Scientist: The starting design is a 79-residue minibinder against a putative thioesterase domain-containing protein from Gammaproteobacteria.

The target sequence is: MNGQQQQRLQAFSQQAITAIPLLQSMDVRFTAFSDYSLRVDMPLAPNINDKNTGFGGSIVALATTAGWAMLQLLMQGLSRDYQVLIVESHIRYLAPVTANCYALASVTESAMCAFYKMLNQRGSGRMTIQTGIEQDGRQLAVFTGTYKVTQRLPG

The starting binder is: GKTKAEKAIDALEEIAKGMSNKEAAERLLRMARIILADDSPKNLKSNLETVGAILKQLPENKEMYEAVKKNPELYKMLS

How does it sit on the target?

Colleague: It uses its second and third helices. On helix 2, R27 and R30 form salt bridges with the target's D35 and E109, respectively. The binder's M31, I34 and I35 gather around target C113, with M31 also touching target M112. On helix 3, T50 and I54 lie against target Y116, and T50 also touches target K117 and hydrogen-bonds to target N120. These structures, and the effect of every swap, come from computation rather than experiment.

Scientist: What happens with P59K, in the binder loop after helix 3?

Colleague: That swap is computed to be strongly favorable, and the design becomes the incumbent, the one that further swaps build on. Proline has no stable contact here. Lysine hydrogen-bonds to the backbone of target Q76, makes a backbone-to-backbone hydrogen bond with target G77, and rests along target G77, L78 and S79. The pose shifts too: binder Q57 gains hydrogen bonds to target S79 and Y82, while T50 loses its bond to target N120. Unlike proline, lysine has a backbone NH and is flexible, which may let the loop settle against the target.

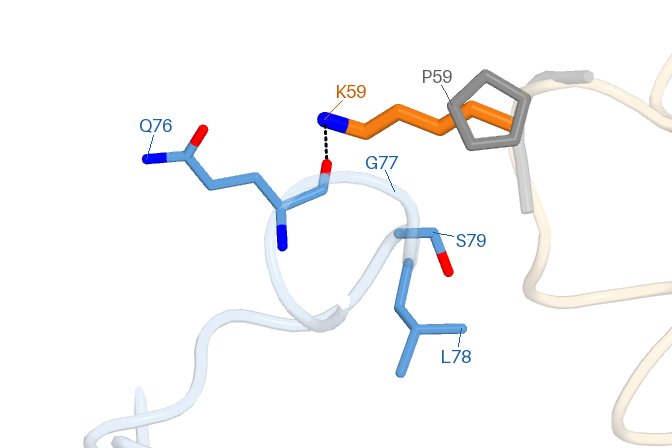
P59K is shown with the old side chain in gray, the new one in orange, and target Q76, G77, L78 and S79 in blue. These views use one predicted model apiece and draw its polar contacts as dashes; the description keeps to bonds found in a majority of the models.

Scientist: With K59 in place, what about E49F on helix 3?

Colleague: By the model, it is about as likely to bind as the incumbent, so E49 stays. The glutamate only grazes target N120, and phenylalanine finds no lasting partner. Binder Q57 picks up contact with target R80, to no evident benefit.

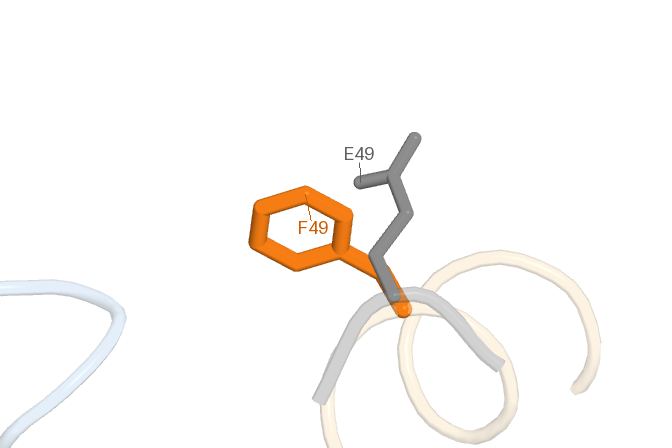
E49F is shown, with no target residue near enough to be drawn.

Scientist: And Q57E, at the end of that helix?

Colleague: It is computed to be neutral and is not kept. Glutamate retains the backbone hydrogen bond with target S79, but exchanges the bond to target Y82 for packing and a salt bridge with target R80. The gain and loss may roughly cancel.

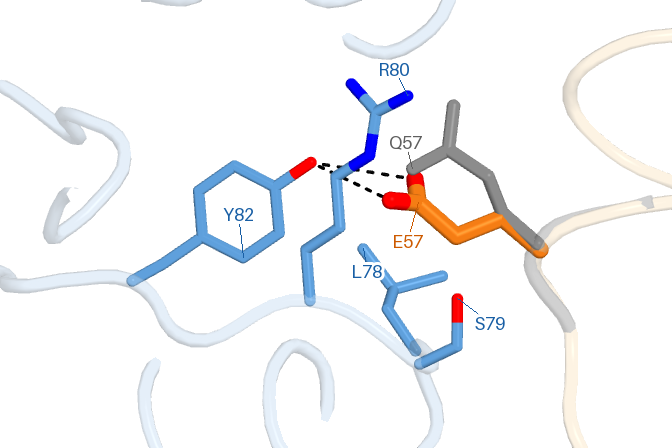
Q57E appears beside target L78, S79, R80 and Y82.

Scientist: How does R27H on helix 2 fare?

Colleague: That design is less likely to bind, by the model, so R27 remains. Histidine touches target Y36 and hydrogen-bonds to it, but the salt bridge with target D35 is gone, and binder R30 loses its packing against target E109. A shorter, mostly uncharged side chain seems a poor substitute for arginine opposite an aspartate.

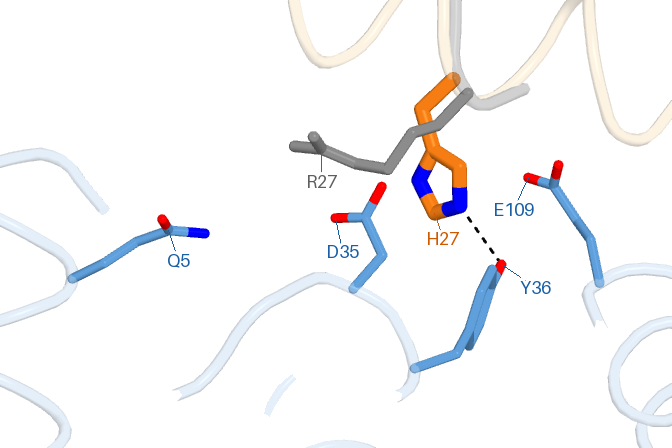
R27H is drawn with target Q5, D35, Y36 and E109.

Scientist: What about R30K, a turn along?

Colleague: The swap is computed to be unfavorable and is dropped. Arginine both lies against target E109 and forms a salt bridge with it, whereas lysine keeps only the packing. Positive charge alone is apparently insufficient, and the reach and shape of the guanidinium group probably matter.

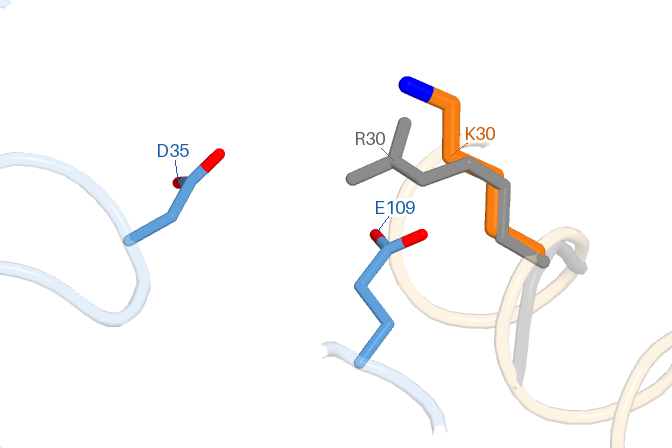
R30K is shown near target D35 and E109.

Scientist: And R30H at the same position?

Colleague: This is also unfavorable in the computation, and the incumbent keeps R30. Histidine still touches target E109 and makes a hydrogen bond to it, but no salt bridge. Both replacements lose that charged pairing, which suggests it is what makes arginine valuable here.

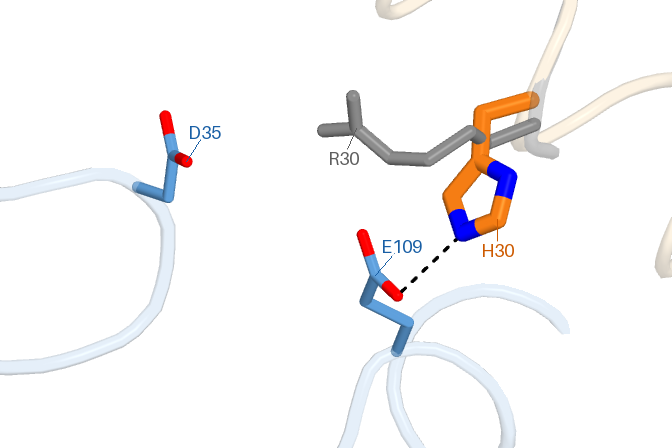
R30H is shown near target D35 and E109.

Scientist: Back on helix 3, what does A53S do?

Colleague: The modelled likelihood of binding hardly moves, so alanine stays. It already rests against target N120, and serine adds a hydrogen bond to that contact. A hydroxyl must give up water to make such a bond, which may offset the gain.

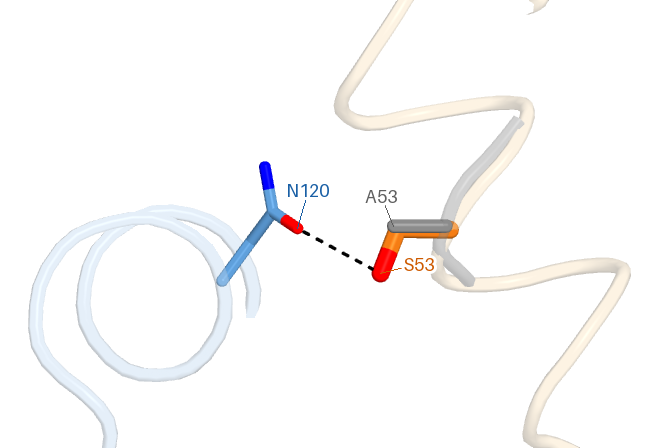
A53S appears next to target N120.

Scientist: What about E49S?

Colleague: The design is more likely to bind, by the model, and becomes the incumbent, carrying P59K/E49S. Where glutamate only brushes target N120, the short serine hydrogen-bonds to it. Binder Q57 also gains contact with target R80, but that happens with the neutral E49F too, so the new hydrogen bond is the likelier explanation.

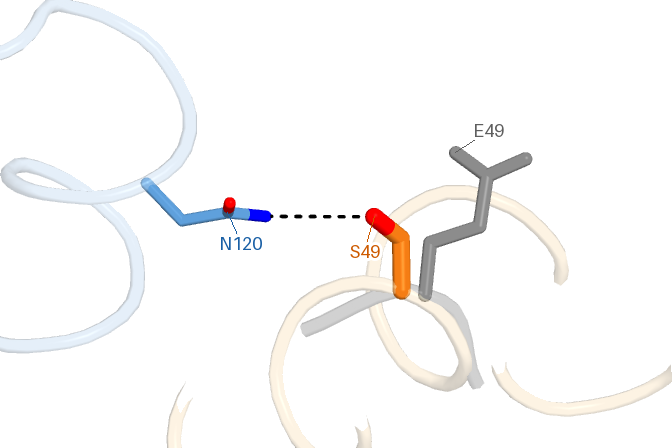
E49S appears next to target N120.

Scientist: On that background, how does I35M on helix 2 compare?

Colleague: It is computed to make no real difference, and I35 is retained. Methionine keeps isoleucine's contact with target C113 and extends to target Y116. Elsewhere, binder E23 and S46 gain hydrogen bonds to target N2 and K117, respectively. The contacts do not explain why these additions bring no benefit.

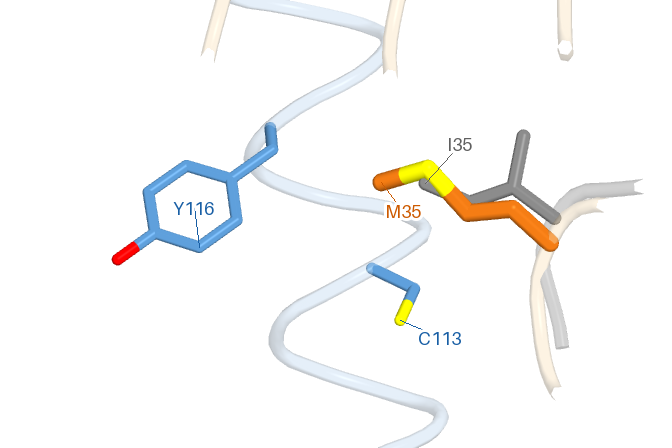
I35M is drawn with target C113 and Y116.

Scientist: What does K59R do in the loop?

Colleague: The model puts it level with the incumbent, which keeps lysine. Arginine preserves the hydrogen bonds to the backbone of target Q76 and G77 and adds another to that of target L78. It still lies against L78 but no longer against G77. Either long, basic residue seems to suit this stretch of target backbone.

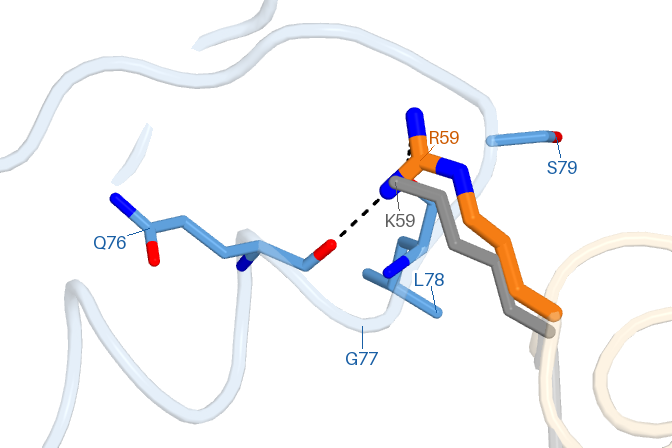
K59R is shown alongside target Q76, G77, L78 and S79.

Scientist: And A53T?

Colleague: This swap is computed to be neutral and is set aside. Like serine, threonine keeps alanine's contact with target N120 and adds a hydrogen bond to it. A small hydroxyl-bearing residue seems to offer no net gain at this position.

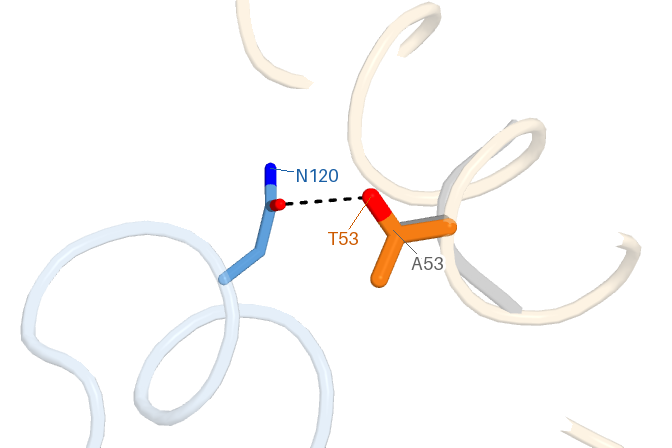
A53T is drawn beside target N120.

Scientist: What happens with I34H on helix 2?

Colleague: By the model, that design is far less likely to bind, so I34 stays. Isoleucine fits against E109, S110 and C113 on a target helix. Histidine still touches S110 and C113 and hydrogen-bonds to S110, but loses E109. Binder S49 also loses its bond to target N120, although E23 gains one to target N2. A flat, polar ring probably fits this spot poorly compared with a branched hydrocarbon, and the disturbance may spread to helix 3.

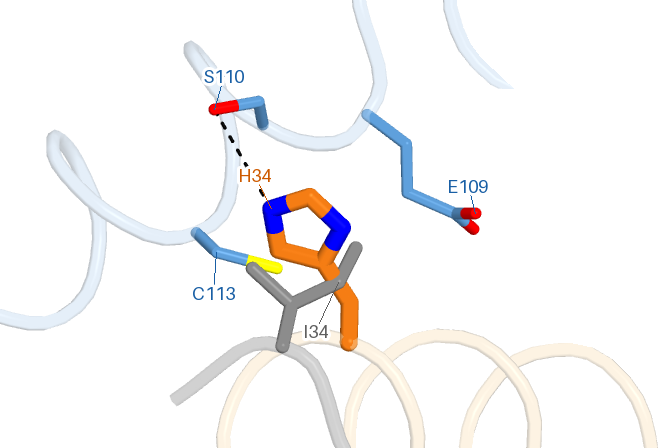
I34H is shown with target E109, S110 and C113.

Scientist: How about A53F?

Colleague: It is computed to be favorable, making P59K/E49S/A53F the incumbent. Alanine reaches only target N120, while phenylalanine spreads over target Y116, L119 and N120. Binder M31 also gains contact with target E109, and Q57 adds a backbone hydrogen bond to target S79. Since serine and threonine change little here, the benefit plausibly comes from covering nonpolar surface that small side chains cannot reach.

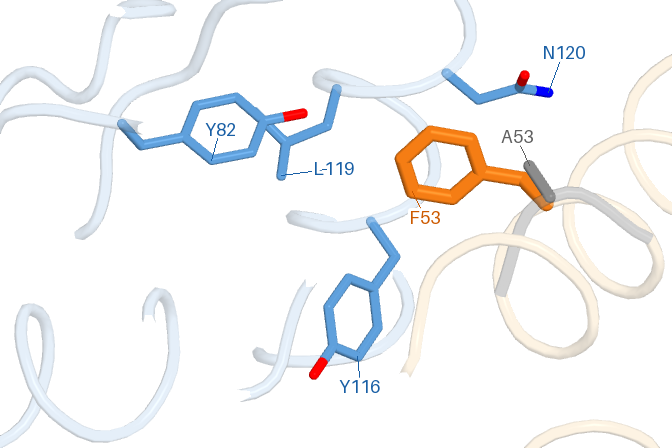
A53F appears among target Y82, Y116, L119 and N120.

Scientist: With F53 in place, what does N47Q on helix 3 do?

Colleague: Binding is about equally likely, by the model, and N47 remains. Both amides hydrogen-bond to target K117. Binder L58 gains contact with target Y116, while the bond from T50 to target N120, present again in the incumbent, is lost. Those changes may balance.

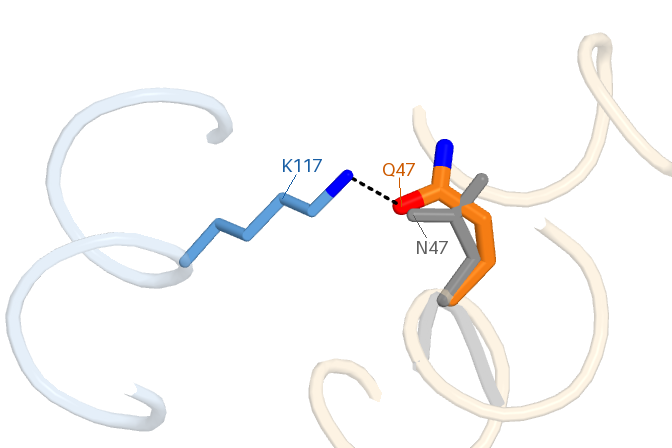
N47Q is shown beside target K117.

Scientist: And S46Y, next door?

Colleague: The computed effect is negligible, so serine stays. It only skims target K117, N120 and Q121, and tyrosine merely skims the latter two. This position seems to lie at the rim, where a large ring finds little to cover.

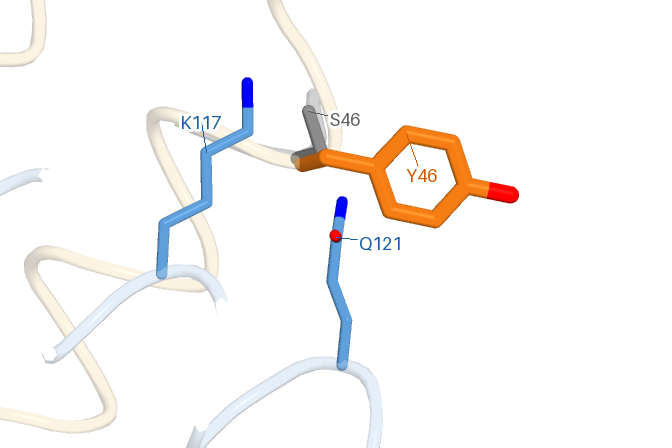
S46Y is drawn with target K117 and Q121.

Scientist: What about S49T?

Colleague: It comes out neutral in the model, and S49 is kept. Threonine hydrogen-bonds to target N120 just as serine does. That fits the idea that the hydroxyl is the useful feature here, with an extra methyl group tolerated.

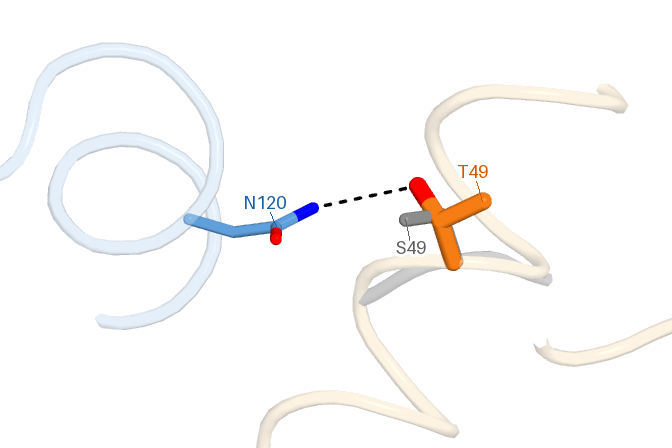
S49T is shown next to target N120.

Scientist: How does E6Q on helix 1 fare?

Colleague: The design is no more or less likely to bind, by the model, and the incumbent stands. Neither glutamate nor glutamine makes a lasting contact with the target, so removing this charge presumably leaves the interface alone.

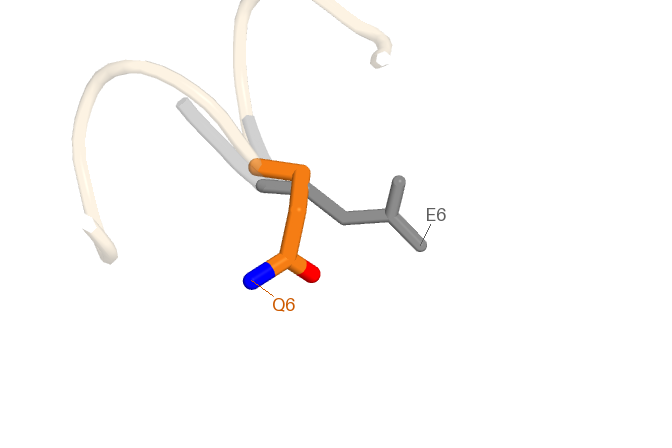
E6Q is shown, with no target residue close enough to appear.

Scientist: What does Q57K do?

Colleague: It is computed to be neutral, so glutamine stays. Lysine holds the backbone-to-backbone bond with target S79 but loses the additional backbone hydrogen bond to that residue, while binder L58 gains contact with target Y116. Glutamine, glutamate and lysine all keep the backbone pairing, which may be why charge matters little here.

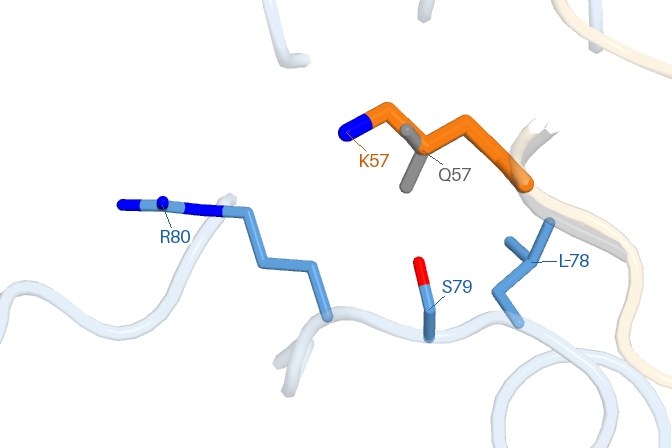
Q57K appears beside target L78, S79 and R80.

Scientist: And T50S, in the middle of helix 3?

Colleague: By the model, the chance of binding is essentially unchanged, and T50 is retained. Serine keeps the hydrogen bond to target N120 and the contact with target K117, but no longer touches target Y116. Binder I35 gains contact with target K117. Threonine's methyl group seems dispensable, perhaps because other binder residues also cover Y116.

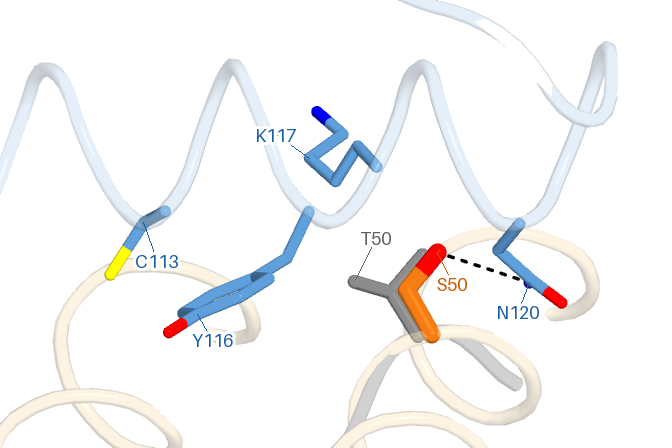
T50S is drawn with target C113, Y116, K117 and N120.

Scientist: Which design is best overall?

Colleague: It is P59K/E49S/A53F, which by the model is far more likely to bind than the start and has a confidently predicted interface.

Its sequence is: GKTKAEKAIDALEEIAKGMSNKEAAERLLRMARIILADDSPKNLKSNLSTVGFILKQLKENKEMYEAVKKNPELYKMLS

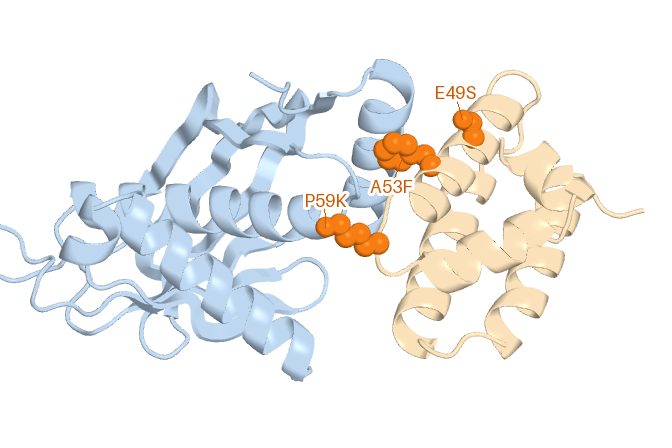
The whole final complex is shown with the target in pale blue, the binder in pale orange, and the side chains changed by P59K/E49S/A53F as orange spheres.

Scientist: So what does this target want from a binder?

Colleague: On helix 2, the predictions favor arginines at 27 and 30 to pair with target D35 and E109, and nonpolar side chains at 31, 34 and 35 around target C113. On helix 3, they favor serine or threonine at 49 to hydrogen-bond with target N120, and phenylalanine at 53 to cover target Y116 and L119, alongside binder T50 and I54. In the following loop, they favor lysine or arginine at 59, engaging the backbone of target Q76 and G77, while the backbone of binder residue 57 pairs with target S79.

They argue against proline at 59, against giving up either arginine's salt bridge, and strongly against histidine in place of I34. Extra hydrogen bonds or bulk do not automatically improve predicted binding: a hydroxyl helps at 49 but not at 53, and phenylalanine helps at 53 but not at 49, so each side chain has to suit the surface it can reach.